Nanobody designs against an IrrE N-terminal-like domain-containing protein from Micrococcales

Target sequence: MVDYAEGEGLLIASRSIGRHHGRYLHNKNLIILSNRITGPQAISVLAHELGHWHYGDADLEGIHTRDVEERAWRWAARLLVGPDQYAAAEHAVGPHLGAIARELGVTRQLIEAWSPHAVPHTTWRAA

Starting nanobody (VHH) sequence: EVQLLESGGGLVQPGGSLRLSCAASGRTSNIILMAWFRQAPGKERELVSEIFISGNIFYADSVKGRFTISRDNSKNTLYLQMNSLKPEDTAVYYCNALQLSSGIVSGYWGQGTLVTVSS

The two are predicted to dock like this:
Amino acid sequence: MVDYAEGEGLLIASRSIGRHHGRYLHNKNLIILSNRITGPQAISVLAHELGHWHYGDADLEGIHTRDVEERAWRWAARLLVGPDQYAAAEHAVGPHLGAIARELGVTRQLIEAWSPHAVPHTTWRAA
Amino acid sequence: EVQLLESGGGLVQPGGSLRLSCAASGRTSNIILMAWFRQAPGKERELVSEIFISGNIFYADSVKGRFTISRDNSKNTLYLQMNSLKPEDTAVYYCNALQLSSGIVSGYWGQGTLVTVSS
Repeated sequence: MVDYAEGEGLLIASRSIGRHHGRYLHNKNLIILSNRITGPQAISVLAHELGHWHYGDADLEGIHTRDVEERAWRWAARLLVGPDQYAAAEHAVGPHLGAIARELGVTRQLIEAWSPHAVPHTTWRAA
Repeated sequence: EVQLLESGGGLVQPGGSLRLSCAASGRTSNIILMAWFRQAPGKERELVSEIFISGNIFYADSVKGRFTISRDNSKNTLYLQMNSLKPEDTAVYYCNALQLSSGIVSGYWGQGTLVTVSS
């Protein structure tokens, strides 16, 4: 059974974890973020590890396949960056992904995951 | 603490439509996504669709083009419009919400509403 108990929580902690930026510990229902990363790195890594939690990715010694990692990054991008938000950033700073990432306060890696599934905000009609 | 209450399930013929609702109440601030899952008899619970705080929407491949998720923030209600229903859509449908507060992510589930698609 995959039912969650009411009030069940995932804990988020900040620790020194060597060269890693974050880890999702499936068996402990815990995300650990490095205490040495910047704000944009912290929010992007947190969203990525939440993606692993969301999908129930089992992590033995921190090893994930490329497909599992890509899925978690796409999920993080969907959580953090909406189409209107992306479009406004691109308008303000141009199309370069590093500049867009800085404008939005996230990492380039997260923005790279966003681009292939962008939903045009103008699919309705011109205002 | 967030309470979720689903409604709108029922018996419908193949090709028919249903609209599911999920009313959220309680301390609903800081909800970062809401989603629909479903569980057919003898199968594991599976993700159907999600709507994120960012405005992005995800659909499982099996429902794309047939189901539409939406949220009415003024009523704190999540919807799932299900069109062109098939027997394989028969399941208990569950509303889900994730809330981030004070360094804790909490998940909440409704009780489920049964959808049966049969001749």

The site on the target combined a short strand (Leu10 to Ile12), a helical patch (Leu50, Trp53, His54) and a second helical stretch (Trp75, Arg78, Leu79) leading toward Val81 in a loop. The starting binder paired CDR3 with the strand, rested CDR3 side chains on the first patch, and set CDR1 and CDR2 mainly against the second. Numbering runs sequentially along each chain and follows no antibody scheme.

Structures and outcomes alike were computed, so every statement about binding is a prediction from a modeled interface. Each mutant was made from the baseline, meaning the best design up to that point, and compared with it.

Mutant 1 combined S54L and G107Y. Binder Ser54, in CDR2, had hydrogen-bonded to the backbone of target Arg78 and packed on Val81, while Gly107, in CDR3, had made a backbone hydrogen bond with target Glu8. The pair was expected to lower affinity and was dropped. Leu54 lay against target Leu80 and Val81 but had no hydroxyl to bond with. Tyr107 reached target Trp53 and His54, hydrogen-bonding to the latter, while the backbone bonds from binder positions 103 and 107 disappeared. The lost bonds may have outweighed the added packing, though neither swap could be blamed individually.

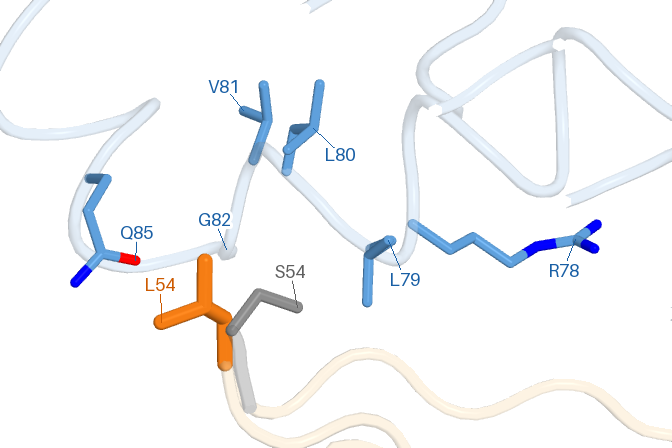
S54L beside target Arg78, Leu80 and Val81, with the old side chain gray, the new one orange and the target's residues blue. Only one of the repeated predictions is pictured each time, with dashes for its possible hydrogen bonds; the text follows the consensus of the predictions, so the two can differ.

Mutant 2 carried S54D alone, replacing the same serine that bonded to the target's Arg78 backbone. With this swap in the binder, predicted affinity fell sharply, and the baseline stood. No reliable pose emerged. A serine hydroxyl can donate a hydrogen bond to a backbone carbonyl and a charged aspartate cannot, so this snug spot probably needed a small, neutral donor.

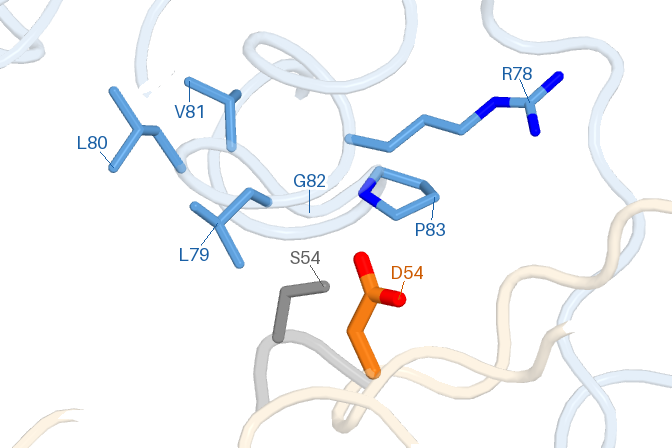
S54D beside the target stretch from Arg78 to Pro83.

Mutant 3 was I104V, at a CDR3 residue that had rested on target Leu11. Predicted binding was about flat against the baseline, so the isoleucine stayed. Val104 touched target Gly9 instead, and binder Trp109 picked up a backbone hydrogen bond to target Glu6. Both side chains are beta-branched and suit a strand, which may explain the tolerance.

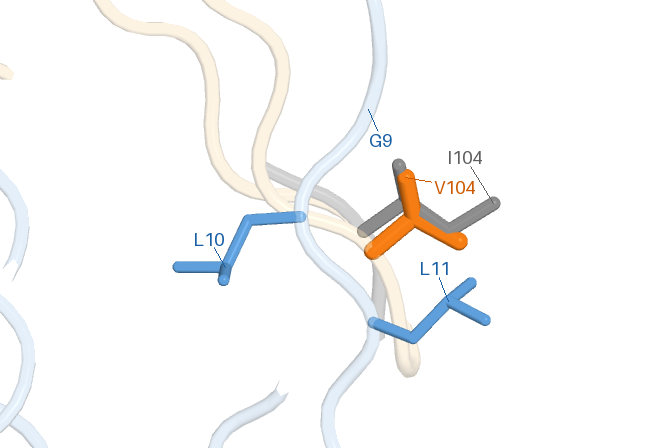
I104V beside target Gly9, Leu10 and Leu11.

Mutant 4 was S106R, at a CDR3 serine that had only grazed target Glu8 and Gly9. The calculation indicated stronger binding, and this became the baseline. Arg106 hydrogen-bonded to the backbone of target Gly7 and packed on Gly9. Elsewhere, binder Phe37 met target Val2, binder Asn96 bonded to target Tyr4, and binder Gly107 made a backbone bond with target Gly7. The long side chain, rich in hydrogen-bond donors, plausibly helped draw in the target's N-terminal segment.

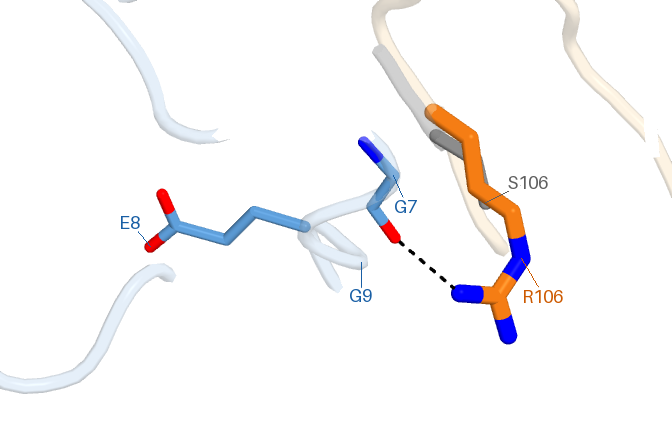
S106R beside target Gly7, Glu8 and Gly9.

Mutant 5 was I57L, at a CDR2 residue in marginal contact with target Val119. The model said the interface was about as strong as before, and the swap was not kept. Leu57 merely brushed target Arg78, so the position seemed too peripheral for the change to matter.

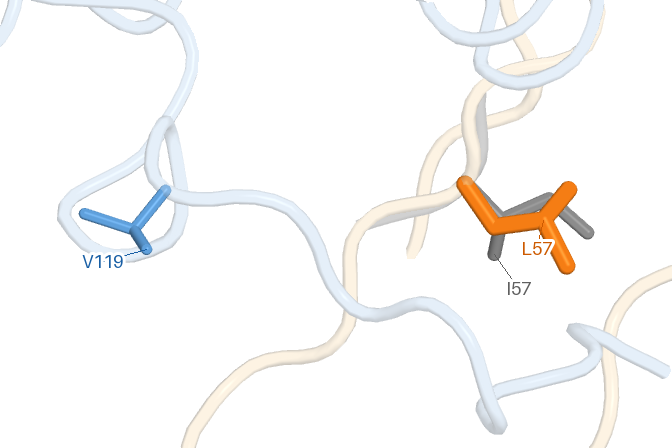
I57L shown with target Val119.

Mutant 6 was F52H. Binder Phe52, in CDR2, had packed against target Trp75, Arg78 and Leu79. The swap was expected to lower affinity greatly and was discarded. His52 kept all those neighbors and added a hydrogen bond to the Leu79 backbone. Binder Glu50 gained a bond to target Trp75, while binder Trp109 lost its bond to target Glu6. These contacts did not explain so large a drop. Possibly a smaller, polar ring was a poor substitute for phenylalanine on this largely hydrophobic surface.

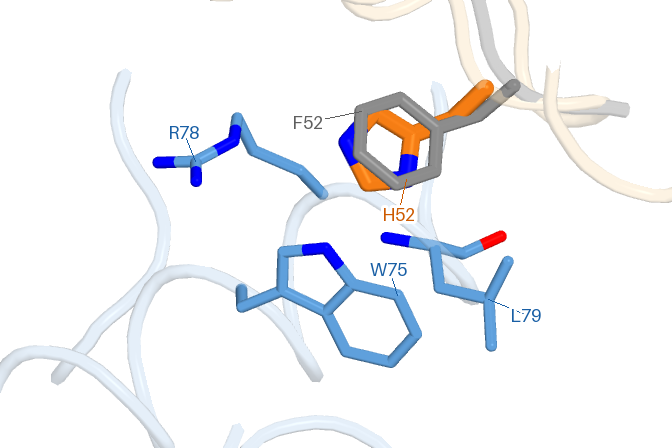
F52H beside target Trp75, Arg78 and Leu79.

Mutant 7 was E50H, replacing a CDR2 glutamate that had hydrogen-bonded to target His54. Once the histidine was in the binder, predicted affinity fell steeply, so Glu50 stayed. The complex could not be modeled with confidence, leaving the cause uncertain. A rigid ring may have fitted badly near target His54 and Trp75, where a flexible acid had been accommodated.

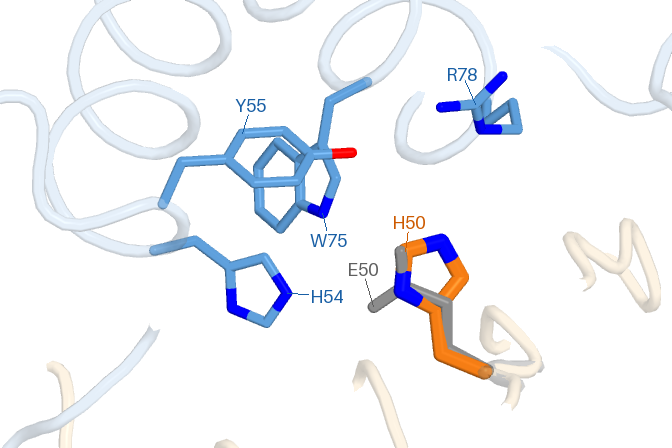
E50H, laid onto the earlier design's pose, near target His54, Tyr55, Trp75 and Arg78.

Mutant 8 combined N56S and G103S. Binder Asn56, in CDR2, had bonded to the backbone of target Arg78 and Val81 and packed on Arg78. Gly103, in CDR3, had paired with the backbone of target Ile12. Predicted binding was up on the baseline, and both swaps were carried forward. Ser56 reproduced the asparagine's contacts with a shorter side chain, Ser103 kept the backbone bond and added packing on Ile12, and binder Glu50 gained a bond to target Trp75. A closer fit at either serine could have been responsible.

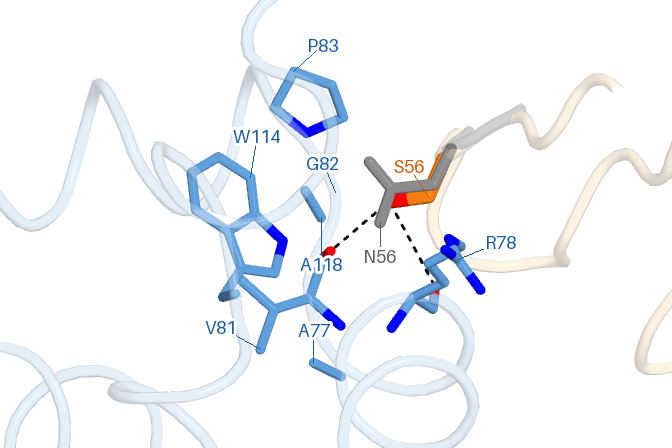
N56S near target Ala77, Arg78, Val81 and Gly82.

Mutant 9 combined S54D, I104V and G107F. In the baseline, binder Ser54 bonded to the target's Arg78 backbone and touched Leu80 and Val81, Ile104 lay on target Gly9 and Leu11, and Gly107 paired with target Gly7. The expectation from modeling was much weaker binding, and none of the swaps was kept. There was no trustworthy pose to inspect. S54D had done the same alone while I104V had been neutral, so the aspartate was the likely cause, and the effect of Phe107 remained unknown.

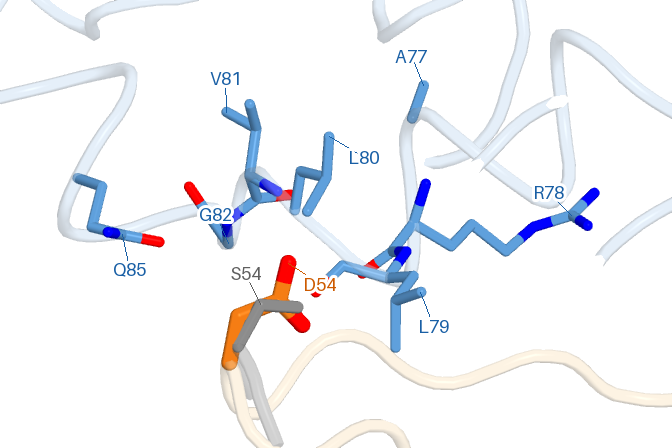
S54D, laid onto the earlier design's pose, near target Arg78, Leu80, Val81 and Gln85.

Mutant 10 combined L33Y, L98I and G107R. Binder Leu33, in CDR1, had packed on target Trp75, and Leu98, in CDR3, on target Tyr4 and Trp53. Gly107 had its backbone bond with target Gly7. The model said the set strengthened the interface, making it the new baseline. The pose shifted: Tyr33 covered target His54 and Trp75, Ile98 touched both Trp53 and Trp75, and Arg107 lay on Trp53 while hydrogen-bonding to His54. Binder Val105 also reached target Ile12, whereas binder Glu50 lost both its hydrogen bonds and Trp109 left target Tyr4. Fuller coverage of the target's aromatic rings probably outweighed those losses, though no single swap could be credited.

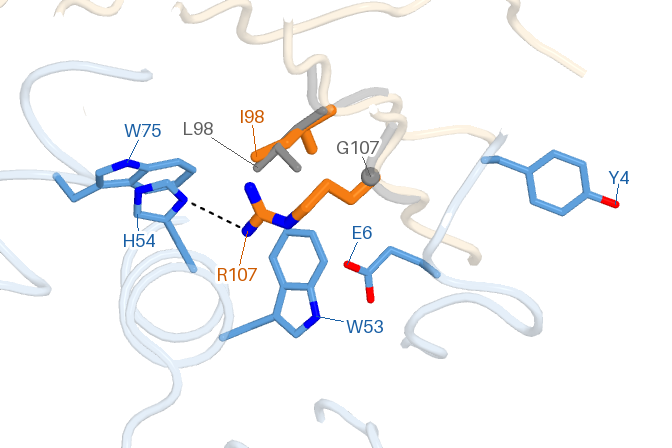
G107R and L98I near target Tyr4, Trp53, His54 and Trp75.

Mutant 11 made three CDR3 swaps, I98W, L100I and V105K. Binder Ile98 had packed on target Trp53 and Trp75, and Leu100 had skimmed target Ile12. Val105 had paired with the backbone of target Leu10 and nestled among Leu10, Ile12, Leu50 and Trp53. The combination was expected to lower affinity severely and was dropped. Trp98 lay on target Leu50, Trp53 and His54, Ile100 touched Leu50, and Lys105 retained only Ile12. Binder Arg107 lost its bond to target His54, and binder Ser54 left target Leu80. Putting a charge into a hydrophobic cluster was a likely cost, and the bulky tryptophan may have added to it.

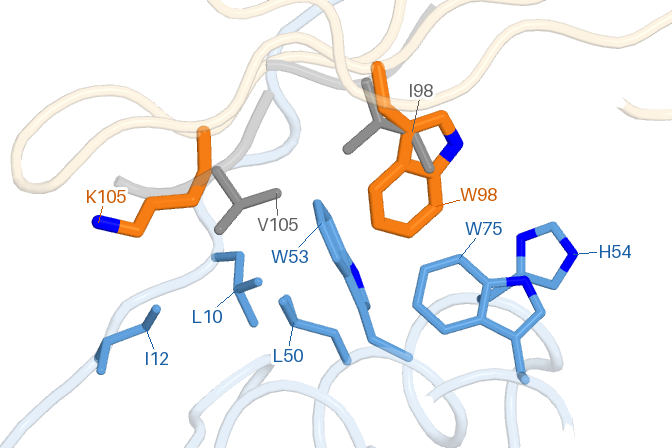
V105K and I98W among target Leu10, Ile12, Leu50, Trp53, His54 and Trp75.

Mutant 12 combined S54Q, Y59R and R106E. Binder Ser54 had its usual contacts with target Arg78, Leu80 and Val81, Tyr59 in CDR2 had no stable contact, and Arg106 by then only brushed target Tyr4, Gly7 and Gly9. With these swaps in place, predicted affinity fell, and the baseline stood. In a shifted pose, Gln54 packed on target Leu80 and Gln85 and bonded to Gln85 in place of the Arg78 backbone. Arg59 found no steady partner, and Glu106 grazed target Glu8 and Gly9. Either the lost backbone bond or an acid placed near Glu8 could have contributed.

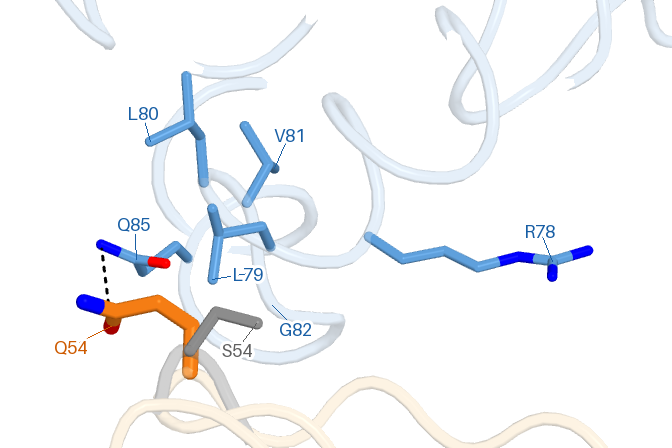
S54Q near target Arg78, Leu80, Val81 and Gln85.

Mutant 13 combined F52L, L100K and R107F. Binder Phe52 had lain on target Trp75, Arg78 and Leu79, Leu100 had scarcely met target Ile12, and Arg107 had engaged target Trp53 and His54. Predicted binding was far below the baseline, and the set was discarded. Modeling gave no dependable pose. Losing Phe52 was a reasonable suspect after mutant 6, but the other swaps could not be excluded.

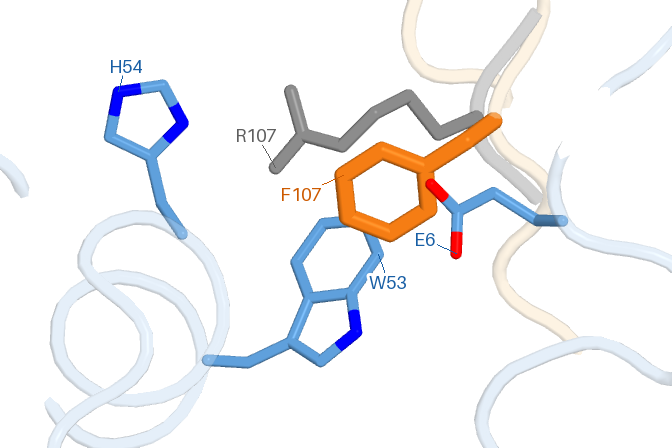
R107F, laid onto the earlier design's pose, near target Glu6, Trp53 and His54.

Mutant 14 combined S56N and R107S. Binder Ser56 had bonded to the backbone of target Arg78 and Val81, and Arg107 had packed on target Trp53 and bonded to His54. The pair was predicted to weaken binding and was not kept. Asn56 made the same contacts as the serine, while Ser107 still touched Trp53 but no longer bonded to His54. This pointed toward the loss of the arginine's reach, although the swaps were not tested separately.

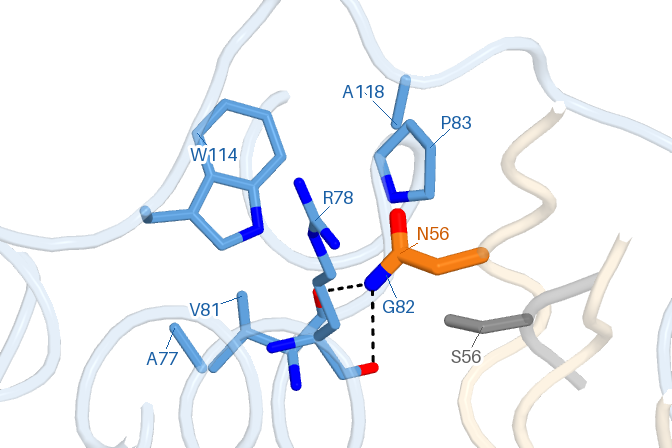
S56N near target Ala77, Arg78, Val81 and Gly82.

Mutant 15 combined Y33M, S54E and V105M. Binder Tyr33 had covered target His54 and Trp75, Ser54 had bonded to the target's Arg78 backbone, and Val105 had sat in the cluster around target Leu10. The model said the interface was much weaker, so the baseline stood. Met33 hardly reached His54, Glu54 traded the backbone bond for one to target Gln85, and Met105 kept the valine's contacts except Ile12. Binder Glu50 regained its bonds to target His54 and Trp75, without rescuing the mutant. Reduced aromatic packing and another acid at binder position 54 were plausible causes.

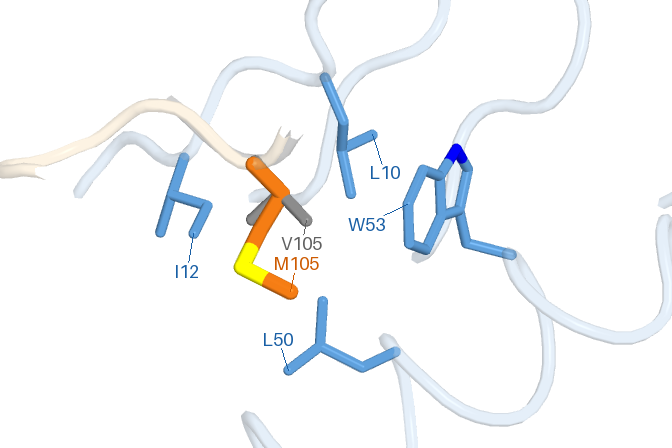
V105M among target Leu10, Ile12, Leu50 and Trp53.

Mutant 16 combined I57T and F58N in CDR2. Binder Ile57 had made no lasting contact, and Phe58 had packed on target Arg78. The pair was expected to leave affinity about intact and was not adopted. The pose shifted, but Thr57 remained free of steady contacts and Asn58 still lay on Arg78, suggesting that an aromatic ring was not essential there.

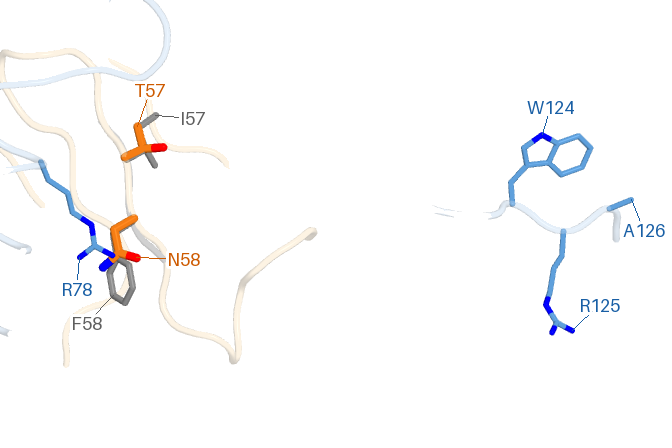
F58N and I57T shown with target Arg78, Trp124, Arg125 and Ala126.

The best design overall was mutant 10, which carried L33Y, N56S, L98I, G103S, S106R and G107R. It had a confidently modeled interface and was predicted to bind far better than the starting nanobody.

Final sequence: EVQLLESGGGLVQPGGSLRLSCAASGRTSNIIYMAWFRQAPGKERELVSEIFISGSIFYADSVKGRFTISRDNSKNTLYLQMNSLKPEDTAVYYCNAIQLSSSIVRRYWGQGTLVTVSS

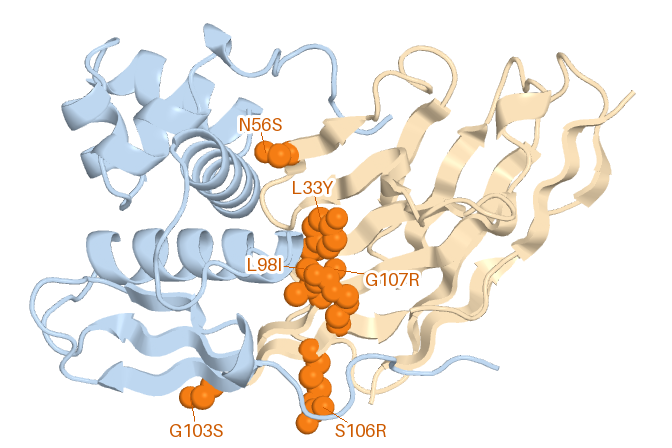
The whole final complex, with the target pale blue, the binder pale orange and the side chains that differ from the start as orange spheres.

The predictions favored a binder that gripped the target's exposed backbone at both ends of the site and covered the aromatic rings between. In CDR2, that meant a large nonpolar ring, Phe52, on target Trp75, Arg78 and Leu79, with small hydrogen-bond donors, Ser54 and Ser56, at the target backbone around Arg78 and Val81. In CDR3, it meant strand pairing through Ser103 and Val105, with the compact, hydrophobic valine among target Leu10, Ile12, Leu50 and Trp53. Binder Tyr33, Ile98 and Arg107 were favored as a set over target Trp53, His54 and Trp75, and Arg106 was favored over serine beside the target's N-terminal loop. Binder positions 57, 58 and 104 tolerated the swaps tried.

The predictions most clearly disfavored aspartate at binder position 54 and histidine at 50 or 52. Evidence from combined swaps also argued against larger residues at 54, lysine or methionine at 105, and giving up the hydrogen bond from Arg107 to target His54.